# A nanobody against an Actinacidiphila bryophytorum metalloprotease

The nanobody covers a surface of helix, strands and loops on a metalloprotease from Actinacidiphila bryophytorum, where arginines and aspartates lie among tyrosines and aliphatic side chains. All structures and changes in binding described here come from computation, not experiment.

Target sequence, possibly a single domain: MRIEVTRSGGLAGLTRHAVLDTADHPDAGHLHALAEAALAPSGANRPPYPDGYSYTITTGTATVHCADGDLTPPQRDLIARVLAEGA

Starting nanobody: QVQLVETGGGLVQAGGSLRLSCATSGFISNILNAGWYRQAPGKERELVASIDFNDETDYADSVKGRFTISRDNAKNTISLEMNSLKPDDTAVYYCNINNLDSDSGTNWGQGTQVTVSS

The predicted pose of the binder on its target:
Amino acid sequence: MRIEVTRSGGLAGLTRHAVLDTADHPDAGHLHALAEAALAPSGANRPPYPDGYSYTITTGTATVHCADGDLTPPQRDLIARVLAEGA
Amino acid sequence: QVQLVETGGGLVQAGGSLRLSCATSGFISNILNAGWYRQAPGKERELVASIDFNDETDYADSVKGRFTISRDNAKNTISLEMNSLKPDDTAVYYCNINNLDSDSGTNWGQGTQVTVSS
Repeated sequence: MRIEVTRSGGLAGLTRHAVLDTADHPDAGHLHALAEAALAPSGANRPPYPDGYSYTITTGTATVHCADGDLTPPQRDLIARVLAEGA
Repeated sequence: QVQLVETGGGLVQAGGSLRLSCATSGFISNILNAGWYRQAPGKERELVASIDFNDETDYADSVKGRFTISRDNAKNTISLEMNSLKPDDTAVYYCNINNLDSDSGTNWGQGTQVTVSS
């Protein structure tokens, strides 16, 4: 599975893109569960941080848009993993 | 709930320096990102400095070259070193931390007042 994260906005307005491929990944099962939770519909209604980052999380054809201040715990964890480990 | 406490504000003359600190109950080694914000009277809160999980930093143009954000894992604090302060830097300063250990990224602390006299 390819998990894509695009981080945009922030102070510089620069875009960072990362792709984590779970094929042969030692933590693939956990990453798949995290991705399912991150893409699930959310009832989070917290206001975003001013001038914070915005994110797009994509797996296959599913896409979620989210922002700092309104991230669910699985979204926050998945974004951190993909931005840290992805290419 | 994660608690945020900002300290280090005060009154300084233009050209002076201050160091702000942000303490939290969560571990700052385990963050997605953190930032220092400021709010002057009659203005909206604005982000002035940010640091991410990889210690990559960014700054608003108005403070670039004068302010430095840093993460001190040993003290579990996020700091803002402010040099060459100007009267336009007068504001209440707040930190905010997108901590991976908790779900409370929307709560603001009381902030710390910085006043720069001409």

Numbering is sequential along each chain, with no antibody scheme. At the start, the binder's CDR1 and CDR3 meet the target helix around R76 and A80. CDR2 reaches that helix and the target's R7 and L11, while the framework lies against the target loop Y49–D51. All mutations are in the binder, and each mutant is compared with the parent, the best design so far.

## N54Q

Q: N54 in CDR2 has no steady contact with the target. What does the longer amide of N54Q do?

A: Predicted affinity increases, and the mutant becomes the parent. Q54 hydrogen-bonds to target R16, probably thanks to its extra reach. Binder D52 gains a salt bridge to R16, and binder S104 a backbone hydrogen bond to target R76.

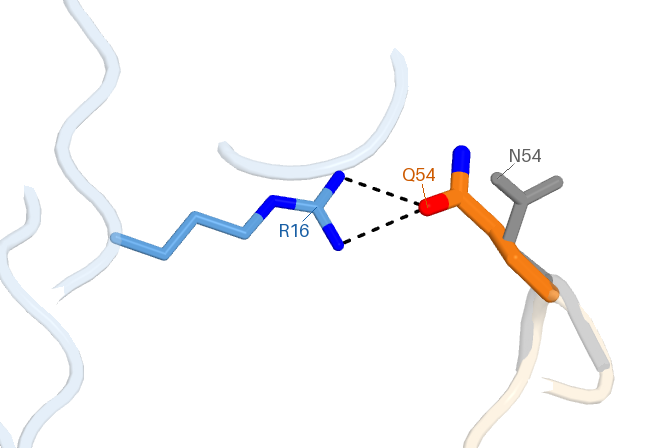
N54Q beside target R16, with the old side chain gray, the new one orange and target residues blue. Only one of the repeated predictions is pictured each time, with dashes for its possible hydrogen bonds; the text follows the consensus of the predictions, so the two can differ.

## L32N

Q: L32 in CDR1 rests against R76, I79 and A80 of the target helix. How does L32N fare?

A: It is a far poorer predicted binder, with no reliable pose. A polar amide probably suits this largely nonpolar patch less than leucine does.

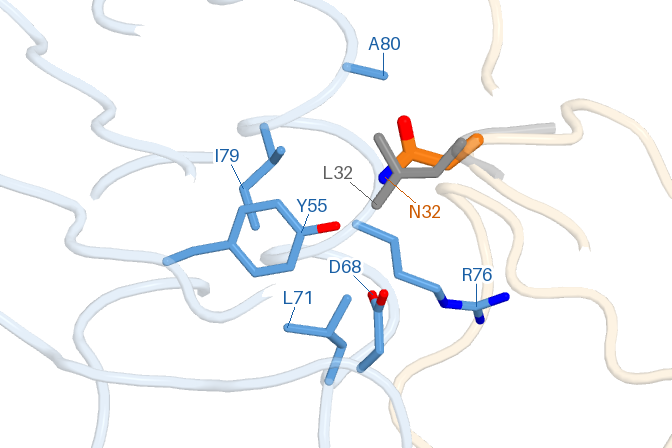
L32N overlaid on the parent's pose, near target R76, I79 and A80.

## N33R

Q: N33 in CDR1 hydrogen-bonds to target Y55 and D68. What follows from N33R?

A: Predicted binding is sharply reduced, and the model cannot place the binder with confidence. Arginine could pair with an aspartate, but is probably too long to reproduce asparagine's hydrogen bonds.

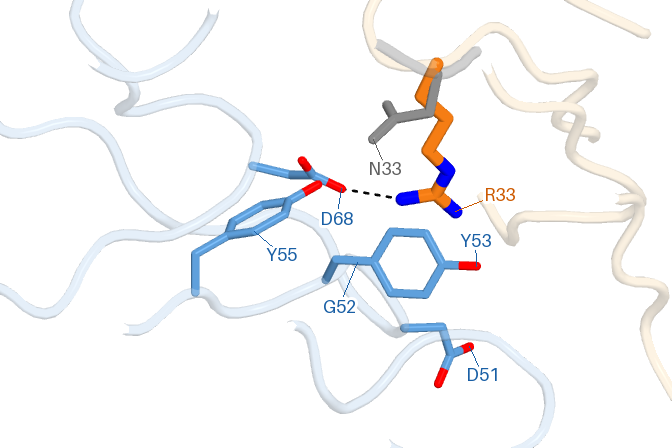
N33R with target Y53, Y55 and D68.

## D58N

Q: D58 in CDR2 lies against target L11. What happens when D58N removes its charge?

A: Predicted affinity decreases greatly. N58 still touches L11, while binder L100 loses target A80 and binder S104 loses its bond to target R76. The local contacts do not explain this.

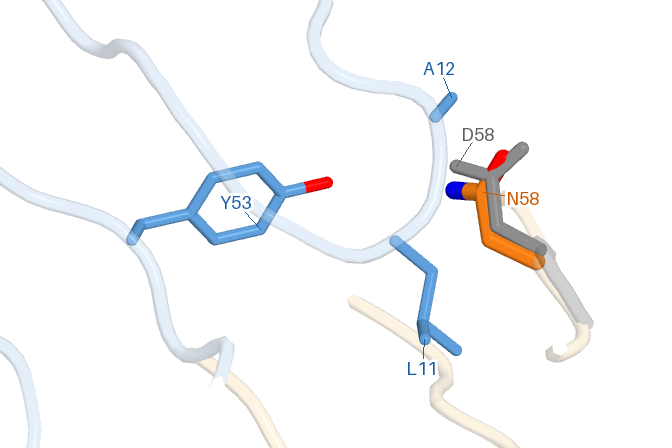
D58N near target L11, A12 and Y53.

## Y59W/T106Q

Q: Y59 in CDR2 grazes target L11, and T106 in CDR3 grazes target Y49. How does Y59W/T106Q compare with the parent?

A: It underperforms badly in silico, and no dependable complex emerges. Both side chains grow, so crowding is possible, but either could be responsible.

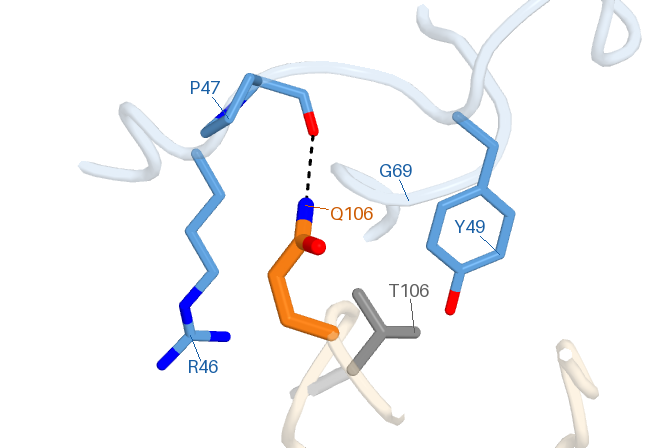
T106Q near target R46, P47 and Y49.

## Y59L/N99L

Q: Y59 brushes target L11, and the backbone of N99 in CDR3 hydrogen-bonds to target R76. What does Y59L/N99L do?

A: Predicted binding is improved, and both mutations are carried forward. The leucines keep the old contacts. Binder D101 gains a backbone hydrogen bond to target D77, though this brings like charges together, and binder D52 loses its bridge to target R16. CDR3 may sit better on the helix, but neither mutation can be credited alone.

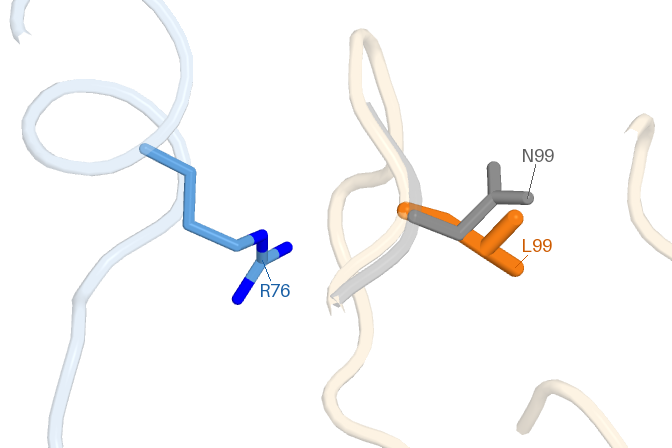
N99L beside target R76.

## S50R

Q: S50 in CDR2 only skims target L11. What is the effect of a long, positive side chain, S50R?

A: The mutation is computed to be strongly unfavorable. R50 forms a salt bridge with target D68, but the pose shifts. Binder S29 and I31 gain backbone bonds to target R76, while binder L32 trades target I79 and A80 for G69, and binder N33 loses target Y55. The new bridge apparently cannot repay the disturbance to CDR1.

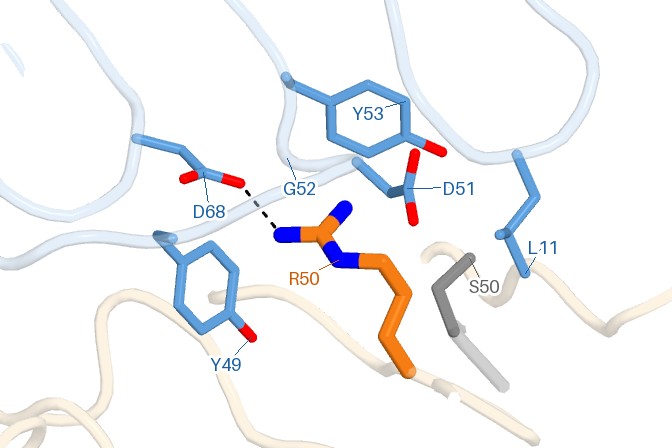
S50R with target L11, D51, Y53 and D68.

## L59Y/L99G

Q: L59 lightly touches target L11, and L99 bonds to target R76 through its backbone. What comes of L59Y/L99G?

A: The mutant is a poorer predicted binder. Y59 grazes L11 as before, but G99 loses the hydrogen bond. Binder N98 and L100 stop packing against R76, and N98 gains contacts with target D68 and G69. Glycine's flexibility may loosen CDR3, although the restored tyrosine could also contribute.

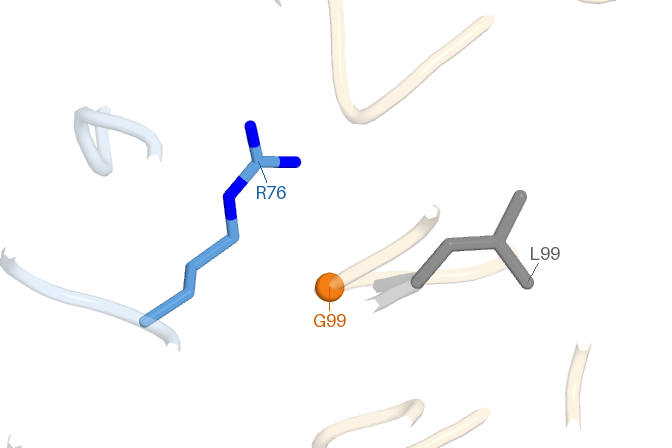
L99G beside target R76.

## N107H

Q: N107 in CDR3 makes no lasting target contact. How does N107H fare?

A: Predicted affinity decreases steeply, and the pose becomes uncertain. The parent's contacts offer no explanation.

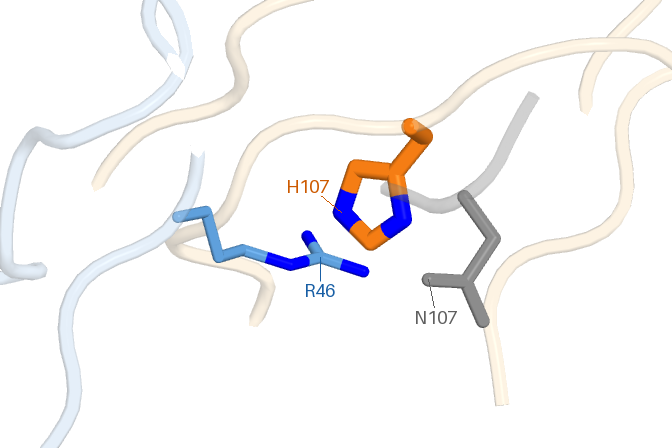
N107H overlaid on the parent's pose, near target R46.

## L100Y

Q: L100 in CDR3 packs against target R76 and A80. What changes with the aromatic ring of L100Y?

A: Predicted binding is reduced. Y100 keeps both contacts, and binder N33 now touches target Y53, but binder Y37 loses target Y49. The larger ring may nudge the framework away from the target loop.

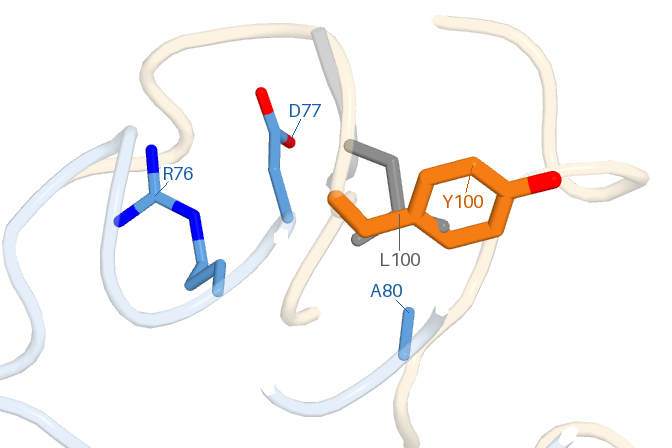
L100Y with target R76, D77 and A80.

## N96L

Q: N96 in CDR3 both packs against target Y49 and hydrogen-bonds to it. What does the similarly sized N96L do?

A: It is computed to be highly unfavorable, leaving no trustworthy pose. Leucine's side chain cannot hydrogen-bond, which suggests that packing alone is not enough here.

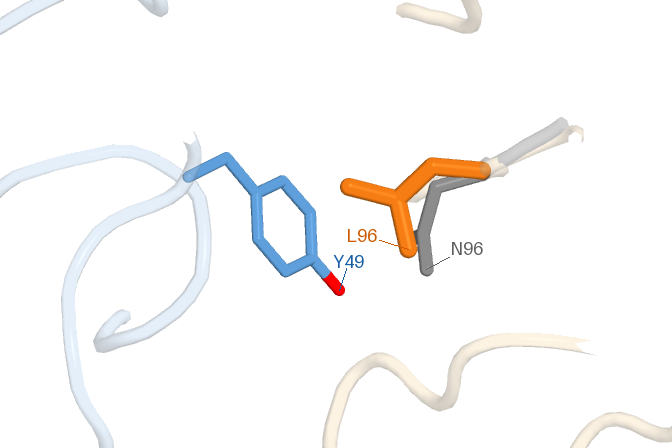
N96L overlaid on the parent's pose, beside target Y49.

## E56D/L99W

Q: E56 in CDR2 makes marginal contact with target R16, and L99 has its backbone bond to target R76. How does E56D/L99W compare?

A: It is a much poorer predicted binder. Both contacts persist, and binder L32 gains packing on R76. However, binder N98 loses its packing on R76, and binder D101 its bond to target D77. Tryptophan may distort CDR3, but its effect cannot be separated from that of E56D.

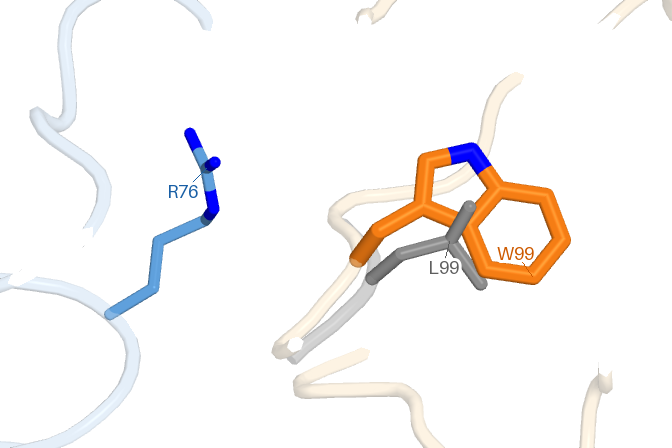
L99W beside target R76.

## D52Y

Q: D52 in CDR2 forms a salt bridge with R7 on a target strand. What follows from D52Y?

A: Predicted affinity decreases markedly, and no convincing pose is found. Tyrosine removes the negative charge and adds bulk, and either could be the cause.

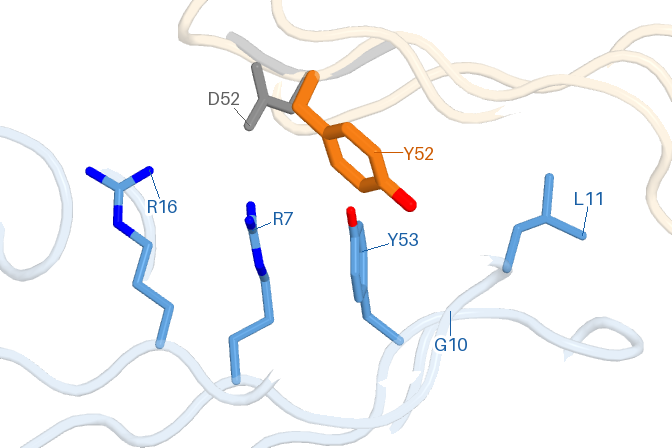
D52Y overlaid on the parent's pose, near target R7, R16 and Y53.

## L99R/S104Y

Q: L99 and S104 in CDR3 both hydrogen-bond to target R76 through their backbones. What does L99R/S104Y do?

A: The mutant underperforms by a wide margin in silico. R99 keeps its bond, but Y104 only grazes R76. Binder N98 again loses its packing on R76, and binder D101 its bond to target D77. The loop probably sits less well, through either mutation or both.

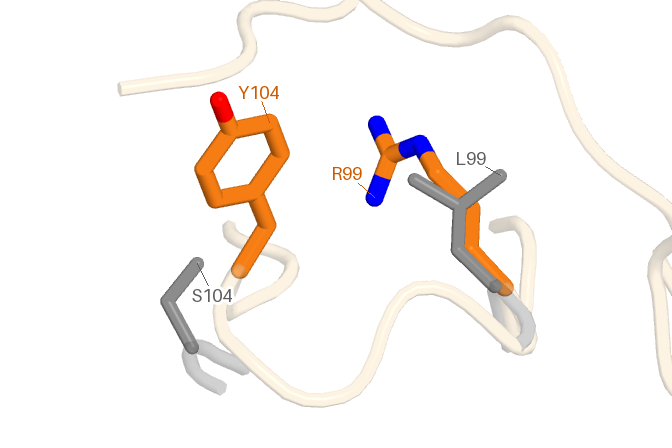
L99R/S104Y, with no target residue close enough to be drawn.

## D52T

Q: D52T puts a small, neutral residue in place of the aspartate paired with target R7. How does it fare?

A: Predicted binding is greatly reduced. T52 just brushes target R7 and Y53. Binder E56 takes over the bridge to R7, but binder Y37, N98 and D101 lose contacts. Since both small and large neutral replacements are costly, the charge at position 52 probably matters.

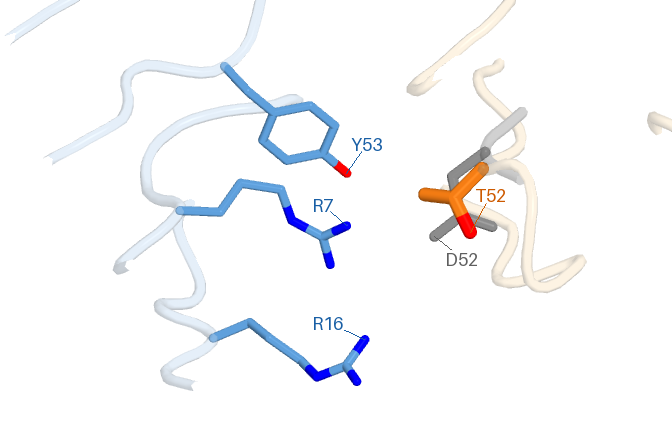
D52T with target R7, R16 and Y53.

## L100H/D103Y

Q: In CDR3, L100 rests on target R76 and A80, while D103 hardly touches target P73. What is the effect of L100H/D103Y?

A: The pair is computed to be very unfavorable. H100 keeps its packing and hydrogen-bonds to target D77, and Y103 lies against P73, but binder N98 loses its packing on R76. Added contacts need not mean a better fit, and these do not reveal which mutation is responsible.

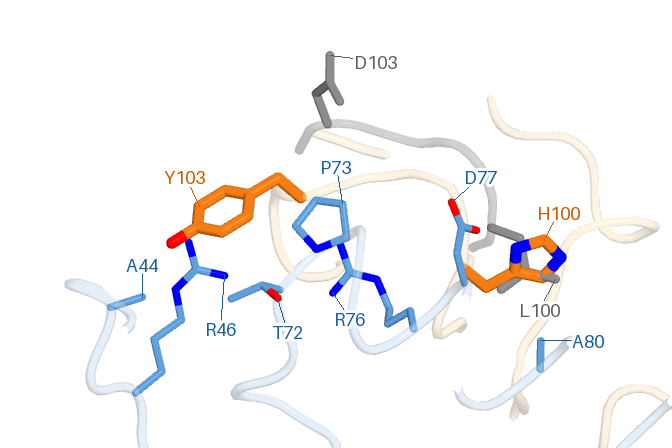
L100H/D103Y with target P73, R76, D77 and A80.

## D101Y

Q: D101 in CDR3 makes a backbone hydrogen bond to target D77, with the two negative charges close together. What does D101Y do?

A: It outperforms the parent in silico and takes its place. Y101 keeps the backbone bond and packs against D77, and framework R45 now touches target P50. The gain plausibly comes from replacing charge repulsion with packing.

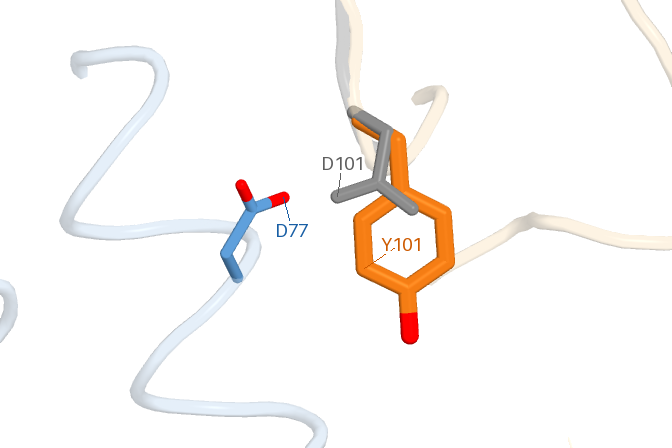
D101Y beside target D77.

## N33Y

Q: N33 hydrogen-bonds to target Y55 and D68. What happens with the aromatic side chain of N33Y?

A: Predicted affinity decreases substantially. Y33 packs against target Y53 and D68, and binder L32 gains contact with target R76, but the hydrogen bonds are gone. Together with N33R, this suggests that the site needs a compact polar residue.

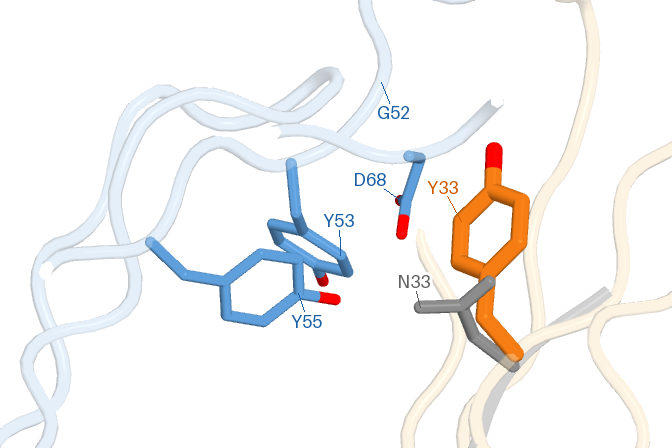
N33Y with target Y53, Y55 and D68.

## F53S/S102R

Q: F53 in CDR2 covers target L83 and A84, and the backbone of S102 in CDR3 bonds to target R76. How does F53S/S102R compare?

A: It is a far poorer predicted binder and has no well-defined pose. Serine gives up hydrophobic packing, and arginine brings positive charge near R76. Either might account for the loss.

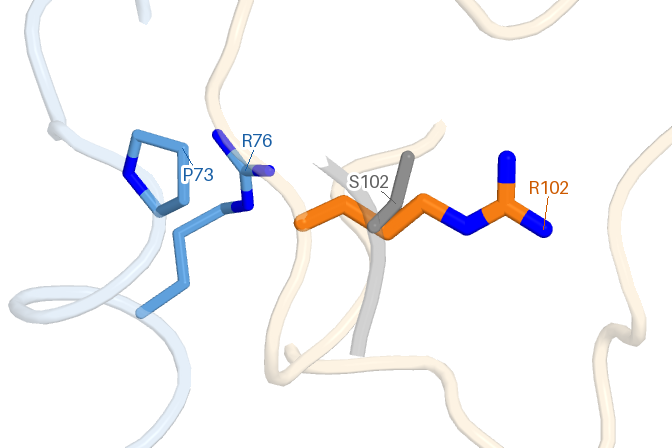
S102R overlaid on the parent's pose, near target P73 and R76.

## The best design

The best design is N54Q/Y59L/N99L/D101Y. It is a far better predicted binder than the starting nanobody, and its interface is modelled with confidence.

Its sequence: QVQLVETGGGLVQAGGSLRLSCATSGFISNILNAGWYRQAPGKERELVASIDFQDETDLADSVKGRFTISRDNAKNTISLEMNSLKPDDTAVYYCNINLLYSDSGTNWGQGTQVTVSS

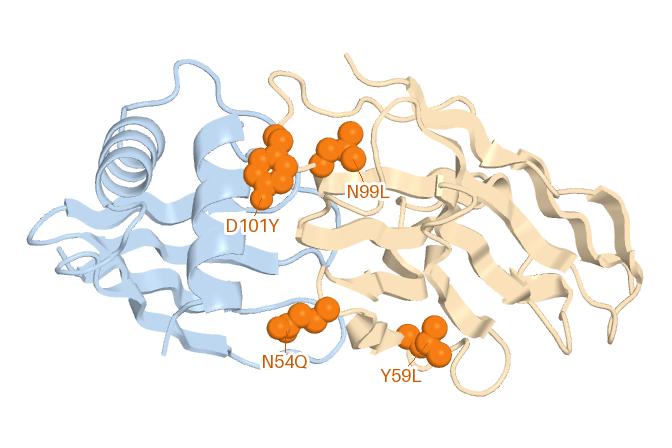
The whole final complex, with the target pale blue, the binder pale orange and the side chains that differ from the start as orange spheres.

## What this target wants

On the target helix, the predictions favor hydrophobic binder residues: L32 against I79 and A80, L100 against R76 and A80, and probably F53, never mutated alone, against L83 and A84. The CDR3 backbone bonds to target R76 at positions 99, 102 and 104, and to target D77 at 101, where tyrosine is preferred to aspartate. Leucines at binder positions 59 and 99 are favored as a pair.

Elsewhere, they favor well-matched polar side chains: binder D52 for target R7, Q54 for target R16, N33 for target Y55 and D68, and N96 for target Y49. Binder N98 also bonds to target D68, while framework Y37, R45, L47 and W108 pack along the target loop Y49–D51. Binder D58 and N107 are best kept, for reasons their contacts leave unclear.

The predictions argue against enlarging binder positions 33, 50 or 100, putting a polar residue at 32, neutralizing 52, or placing a negative charge beside target D77. A new contact tends to be computed as favorable only when the existing fit survives it.